Student: The target is an HTH cro/C1-type domain-containing protein: MSKKFKSEAFESIHESASALYAIGAISKATMREFDESCLATVPDAIAAEEIKALRERNNVSQPVFARYLNTSASTVKQWEAGAKHPSGMALKLLSIVQKHGLEILA

The starting minibinder is: STAAERRRDERRERRYNRMLNENSAIIHAEARRPREEGIWSRRAKRLVRRTWRALRRALRKLENGDSLRSIVDTLEEAAFLLEEHVEDFLATN

Modelled complex:
Amino acid sequence: MSKKFKSEAFESIHESASALYAIGAISKATMREFDESCLATVPDAIAAEEIKALRERNNVSQPVFARYLNTSASTVKQWEAGAKHPSGMALKLLSIVQKHGLEILA
Amino acid sequence: STAAERRRDERRERRYNRMLNENSAIIHAEARRPREEGIWSRRAKRLVRRTWRALRRALRKLENGDSLRSIVDTLEEAAFLLEEHVEDFLATN
């Protein structure tokens, strides 16, 4: 399994915490703190309803939303219908919009 | 000069990341050995607490965008604490 870290320093910190966890030196809760801080955030799947709500909250049509996300209107339509799920770069862009608003992509 | 200082701190960062990684590998190798779950000594508990707290401080500095020098100084502290813990762990096992 490949993990993504924010940088080499974050990776070294995480590997050290992981070692301490493996020998029972730190708790699961403490290890979770290191996981959350050191691993590059890969957004979980966004539900079809959340994608539609996000687009509507930003007051844009499906074609306009697709343009901001550098994808097709067909793709956005399929996401909102649940026929496809965003992944990779598209998922990351959606998480950014969710946090910061569509304007950050302008 | 400031460029020379930055290059020095970048070399220090690589050194301390390597120290952390090497000592982490030792701990992982030892963790694979079957052993009865034991009671940690007071010294071992203190070293562990200091180590992961230093790691967390370094982590927070990285997240906050602190200066390279400040981050590397904290990585140094964490690296030497982890090494001290490994030495104590191996001596008691």
């Amino acid at each position: 399994m490949s993990k993504k870290f924010k940088s080499e320093a974050f990776e070294s910190i995480h590997e050290s915490a992981s070692a301490l966890y493996a020998i029972g030196a730190i708790s699961k809760a403490t290890m979770r703190e290191f996981d959350e801080s050191c691993l590059a955030t890969v957004p979980d799947a966004i539900a079809a309803e959340e994608i539609k709500a996000l687009r509507e909250r930003n007051n844009v049509s499906q074609p306009v939303f697709a343009r901001y996300l550098n994808t097709s209107a067909s793709t956005v339509k399929q996401w909102e219908a649940g026929a496809k799920h965003p992944s990779g770069m598209a998922l990351k862009l959606l998480s950014i919009v969710q946090k910061h608003g569509l304007e950050i992509l302008a | 000069s400031t460029a020379a200082e930055r290059r020095r701190d970048e070399r220090r960062e690589r050194r301390y990341n390597r120290m952390l990684n090497e000592n982490s590998a030792i701990i992982h190798a030892e963790a694979r050995r079957p052993r009865e779950e034991g009671i940690w000594s007071r010294r071992a508990k203190r070293l562990v607490r200091r180590t992961w707290r230093a790691l967390r401080r370094a982590l927070r500095k990285l997240e906050n965008g602190d200066s390279l020098r400040s981050i590397v100084d904290t990585l140094e502290e964490a690296a030497f604490l982890l090494e001290e813990h490994v030495e104590d762990f191996l001596a008691t096992n």

Tutor: All structures and binding effects here are computed predictions, not experimental findings.

Student: Would I27T+F89N leave binding unaffected? Binder I27 touches target A19 and I23; binder F89 has no steady contact.

Tutor: No, predicted binding drops sharply, with no reliable pose. Both mutations make hydrophobic side chains polar, and either could be responsible.

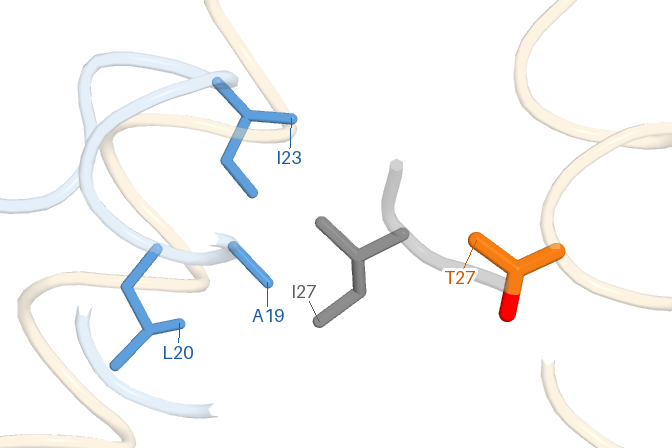
I27T overlaid on the parent's pose, with the old side chain gray, the new orange, and target A19, L20 and I23 blue. Only one of the repeated predictions is pictured each time, with dashes for its possible hydrogen bonds; a bond that most other predictions lack is treated as absent in the text.

Student: Rate E63L+L82R. The glutamate touches target F10 and hydrogen-bonds to S37; the leucine grazes target S16 and L20.

Tutor: Very harmful, most likely, and the binder's placement becomes uncertain. Arginine may bring charge into a largely nonpolar spot.

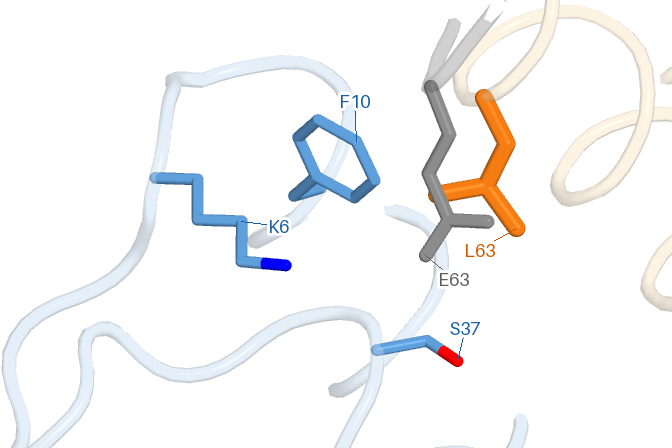
E63L beside target K6, F10 and S37.

Student: Any penalty from L62K+L82M? Binder L62 rests against target A9 and F10.

Tutor: Yes, a large predicted one. Methionine reaches target S16 and L20, but lysine keeps only F10. That hydrophobic patch probably suits charge poorly.

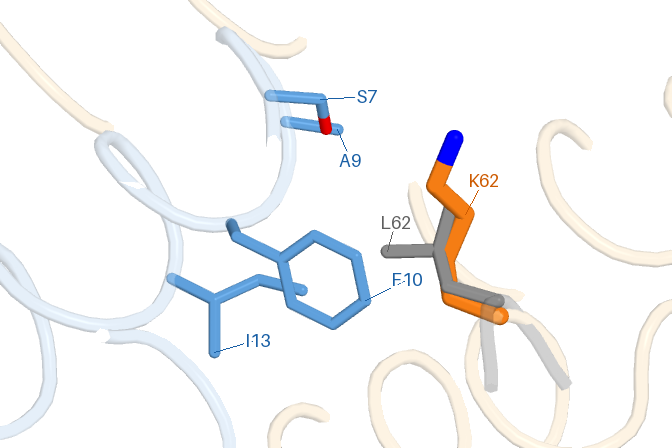
L62K beside target A9, F10 and I13.

Student: Does N17W+S24L improve the binder? The asparagine hydrogen-bonds to target S12, the serine to target S16.

Tutor: It appears not; predicted binding is far worse, without a dependable pose. Leucine may crowd the serine's site and cannot replace its hydrogen bonds.

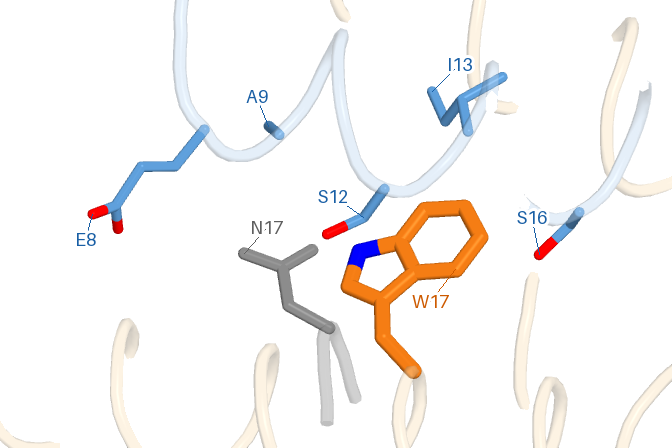
N17W beside target A9, S12 and I13.

Student: Would S24R+E63T, replacing the partners of target S16 and S37, leave binding unchanged?

Tutor: No, modelled binding falls steeply, and no clear pose emerges. Arginine may be too bulky there, though threonine could share the blame.

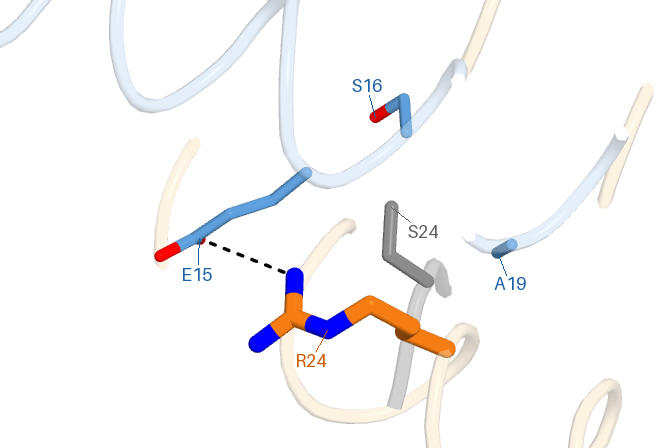
S24R beside target E15, S16 and A19.

Student: Rate A31S+W40Y. The alanine touches target A22, and the loop tryptophan covers target I23 and A25.

Tutor: Neutral, most likely, so the starting design remains the parent. Serine keeps target A22 while tyrosine only brushes I23, suggesting that tryptophan's bulk is dispensable.

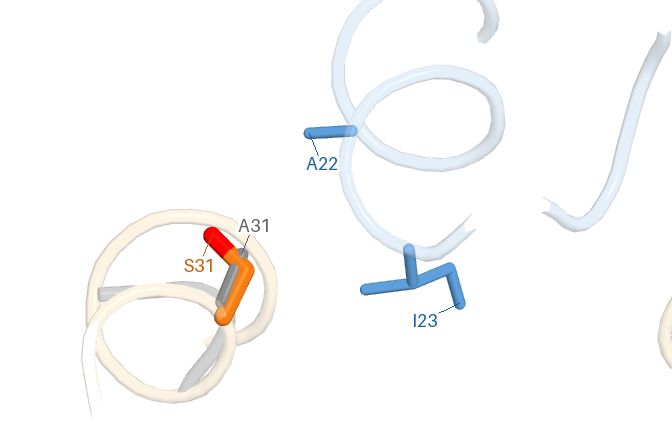
A31S beside target A22 and I23.

Student: Any penalty from I27L+L59I? Binder I27 meets target A19 and I23; L59, on the binder's second helix, meets target F10, F34, S37 and C38.

Tutor: None; it's a predicted bonus, and this becomes the parent. Those contacts persist, and isoleucine adds target I13. Binder H28 gains a hydrogen bond to target E15, while binder E63 loses its bond to S37. Different branching probably improves the fit, but neither mutation can be credited alone.

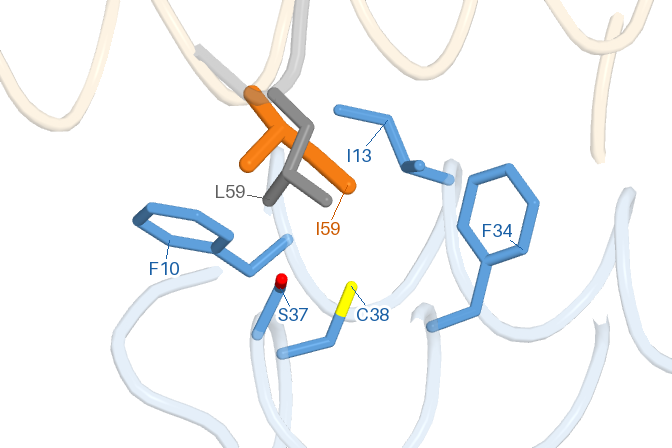
L59I among target F10, I13, F34, S37 and C38.

Student: Is the new parent improved by N21I+A58L? The asparagine hydrogen-bonds to target S12; the alanine grazes target I13.

Tutor: It appears not; predicted binding hardly changes, so the parent stays. Isoleucine touches target S12 and E15, and leucine reaches I13, but binder E63 and L75 lose contacts. Gains and losses may cancel.

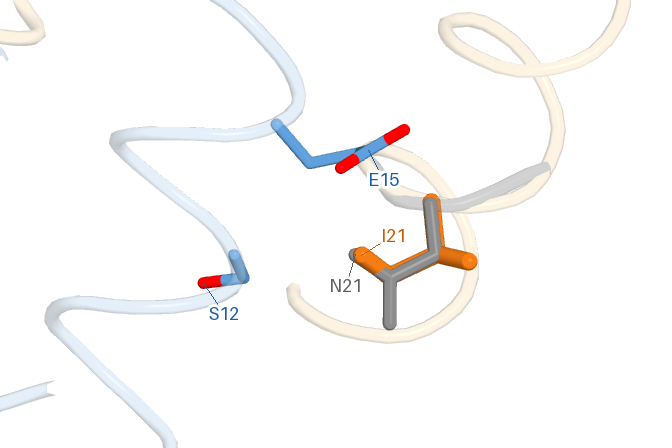
N21I beside target S12 and E15.

Student: Would A31G+L55I leave binding unaffected? The alanine now touches target A22 and I23; the leucine meets target I13, S16 and F34.

Tutor: No, computed binding drops greatly, with no trustworthy pose. Glycine can loosen a helix, and isoleucine's branch near the backbone may fit badly here.

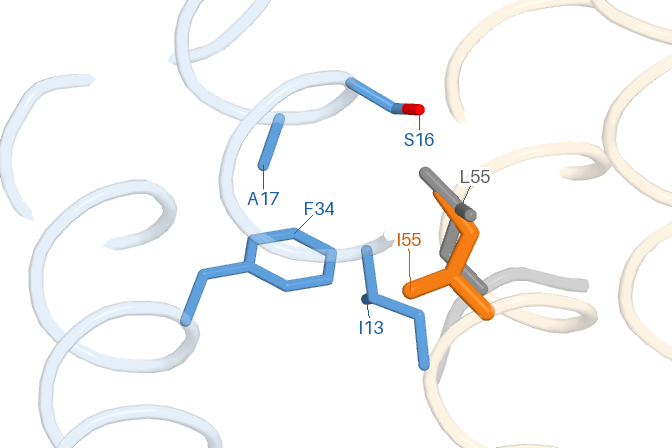
L55I beside target I13, S16 and F34.

Student: Rate N17E+S24T. The asparagine touches target S12; the serine touches target E15 and bonds to S16's side chain and backbone.

Tutor: Very harmful, most likely. Glutamate sits near target E8, suggesting repulsion. Threonine adds target A19 but loses the backbone bond, and binder H28 loses its bond to E15.

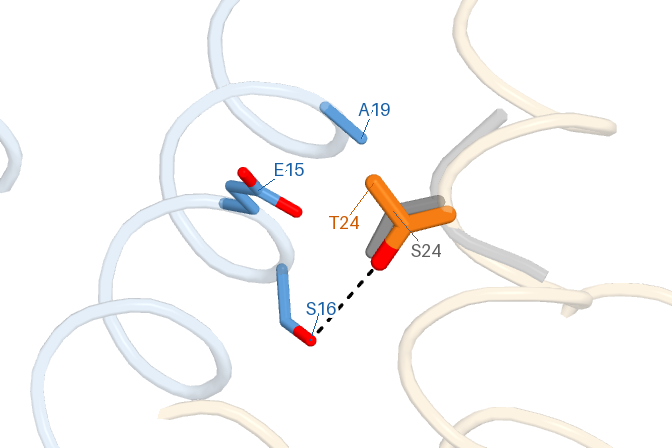
S24T beside target E15, S16 and A19.

Student: Any penalty from W40A+L75Y? The tryptophan covers target I23 and A25; the third-helix leucine touches target I13.

Tutor: Yes, a heavy predicted penalty, with the pose unresolved. Alanine may remove too much loop packing, or tyrosine may overfill the leucine's space.

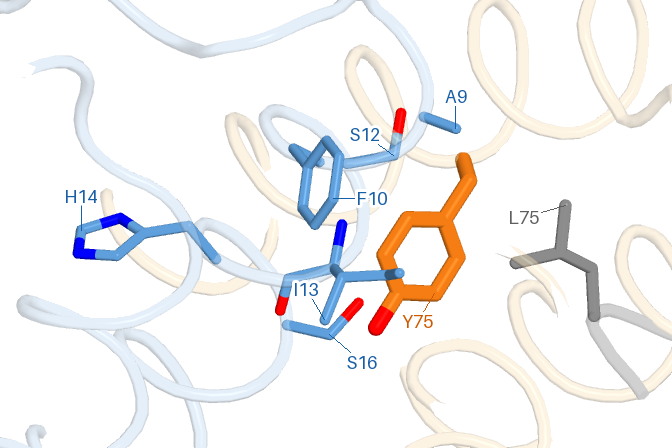
L75Y overlaid on the parent's pose, near target A9, F10 and I13.

Student: Does N17F+G38I improve things? The asparagine touches target S12; the loop glycine has no steady partner.

Tutor: It appears so in the predictions, and both mutations are carried forward. Phenylalanine covers target A9 and S12, and isoleucine reaches I23. Binder R35 also bonds to the backbone of target Y21 and A22, though binder S24 loses its backbone bond. Extra nonpolar packing at both ends of the target helix plausibly helps.

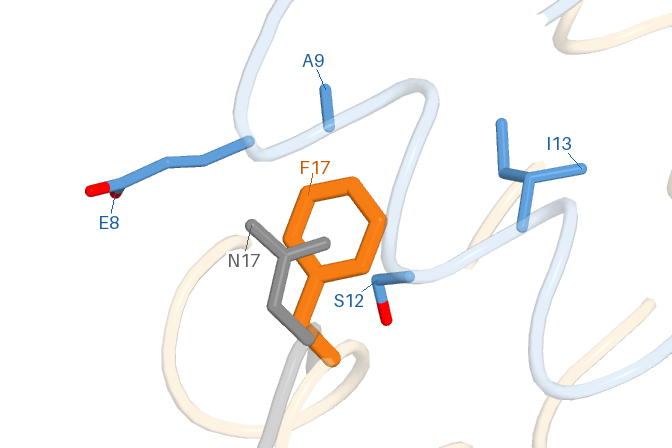
N17F beside target E8, A9, S12 and I13.

Student: Would V48M+W52Y leave binding as it is? The valine touches target A25; the tryptophan meets target I26, T30 and F34.

Tutor: No, predicted binding drops. Both replacements keep those partners, and binder R35 merely slips off target G24, so the contacts explain little.

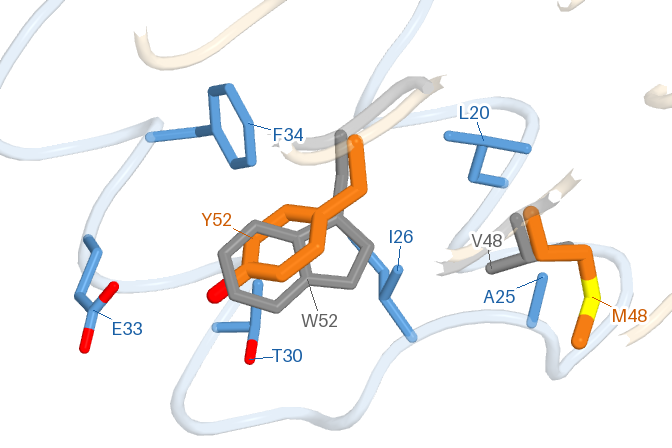
V48M+W52Y beside target A25, I26, T30 and F34.

Student: Rate N21Q+H28I. The asparagine bonds to target S12; the histidine bonds to target E15 and touches S18 and A19.

Tutor: Neutral, most likely, and the parent stays. Glutamine only skims target E15, and isoleucine keeps just A19. The lost hydrogen bonds may be worth little because water competes for them.

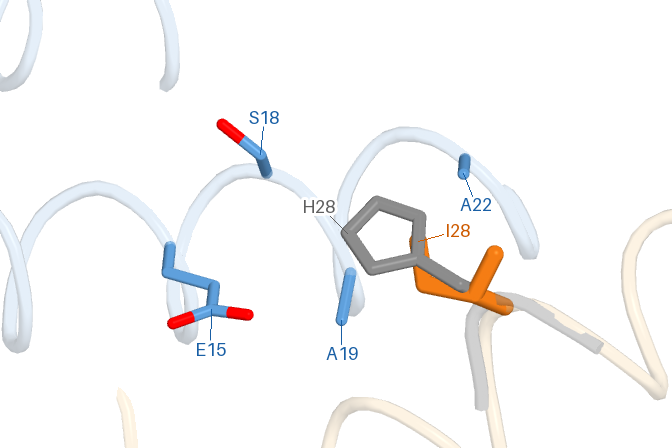
H28I beside target E15, S18 and A19.

Student: Any penalty from F17W+N21I? The phenylalanine covers target A9 and S12, and the asparagine bonds to that same serine.

Tutor: Yes, a predicted penalty. Tryptophan adds target I13, but isoleucine makes no lasting contact. Since N21I is tolerated alongside A58L, the larger ring is a reasonable suspect.

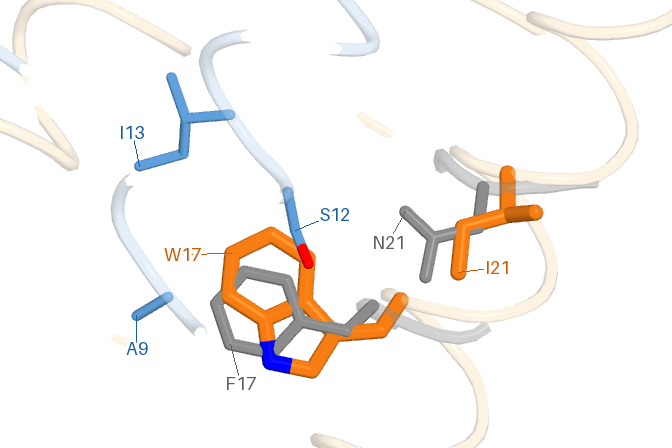
F17W+N21I beside target A9, S12 and I13.

Student: Is the binder improved by S24N+R35D? The serine bonds to target S16; the arginine bonds to the target backbone at Y21 and A22.

Tutor: It appears not; modelled binding worsens. Asparagine keeps the S16 bond, but aspartate loses touch with the target, and binder N21 and H28 shed contacts. Crowding along the helix or the loop's charge reversal could be responsible.

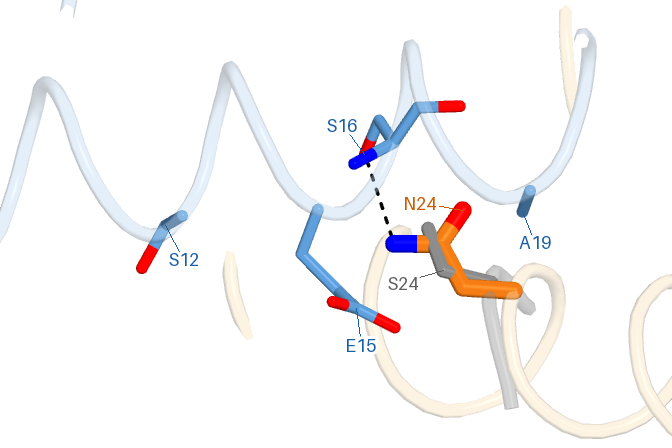
S24N beside target E15, S16 and A19.

Student: Would W40H+W52L leave binding unaffected? Binder W40 covers target I23, G24 and A25; binder W52 meets target I26, T30 and F34.

Tutor: No, predicted binding rises, and both mutations are kept. Histidine hydrogen-bonds to target I23's backbone, leucine retains the tryptophan's partners, and binder V48 reaches target L20. Smaller side chains may let the surfaces settle together, even though binder S24 and R35 lose their hydrogen bonds.

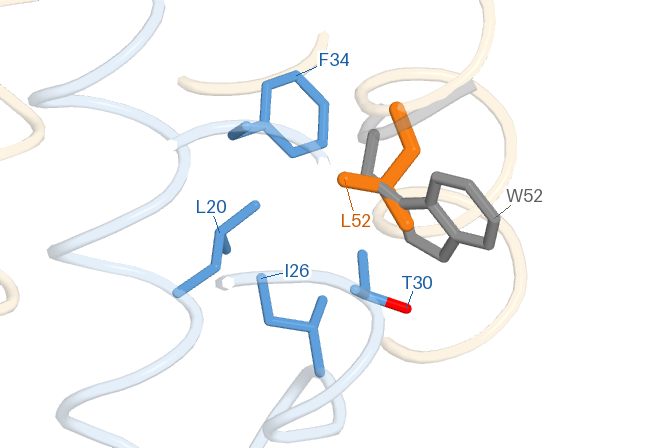
W52L beside target L20, I26, T30 and F34.

Student: Which design ranks highest across these rounds?

Tutor: The one carrying N17F+I27L+G38I+W40H+W52L+L59I, which has a confidently modelled interface and is predicted to bind far better than the start: STAAERRRDERRERRYFRMLNENSAILHAEARRPREEIIHSRRAKRLVRRTLRALRRAIRKLENGDSLRSIVDTLEEAAFLLEEHVEDFLATN

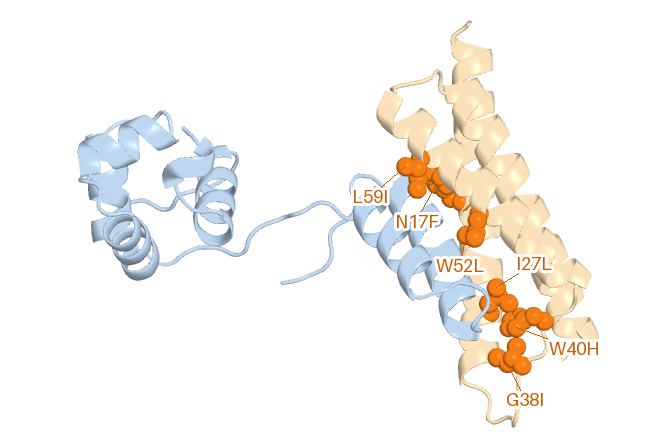
The final complex, with the target pale blue, the binder pale orange and side chains that differ from the start as orange spheres.

Student: So what does this target want from a binder?

Tutor: The predictions favor a broad, closely fitted hydrophobic face. On the binder's second helix, L52, L55, I59 and L62 together cover target F10, I13, I26 and F34, supported by binder V48 and L75. On the first helix, they favor phenylalanine at 17 against target A9 and S12, and leucine at 27 against target A19 and I23. In the binder's loop, I38 and H40 gather around target I23, with histidine offering both a ring and a backbone hydrogen bond.

Charges sit opposite complementary ones: binder R56 pairs with target E33, and binder E63 with target K6. Binder position 24 seems best kept small, since every variant replacing its serine ranks lower, whereas positions 21 and 28 look more forgiving.

The predictions discourage charge at binder positions 62 and 82, an acid near target E8, and extra bulk at binder position 75. Even swapping leucine for isoleucine depends on the site, accompanying a gain at 59 and a large loss at 55. Because the mutations come in pairs, each single-position preference remains an inference.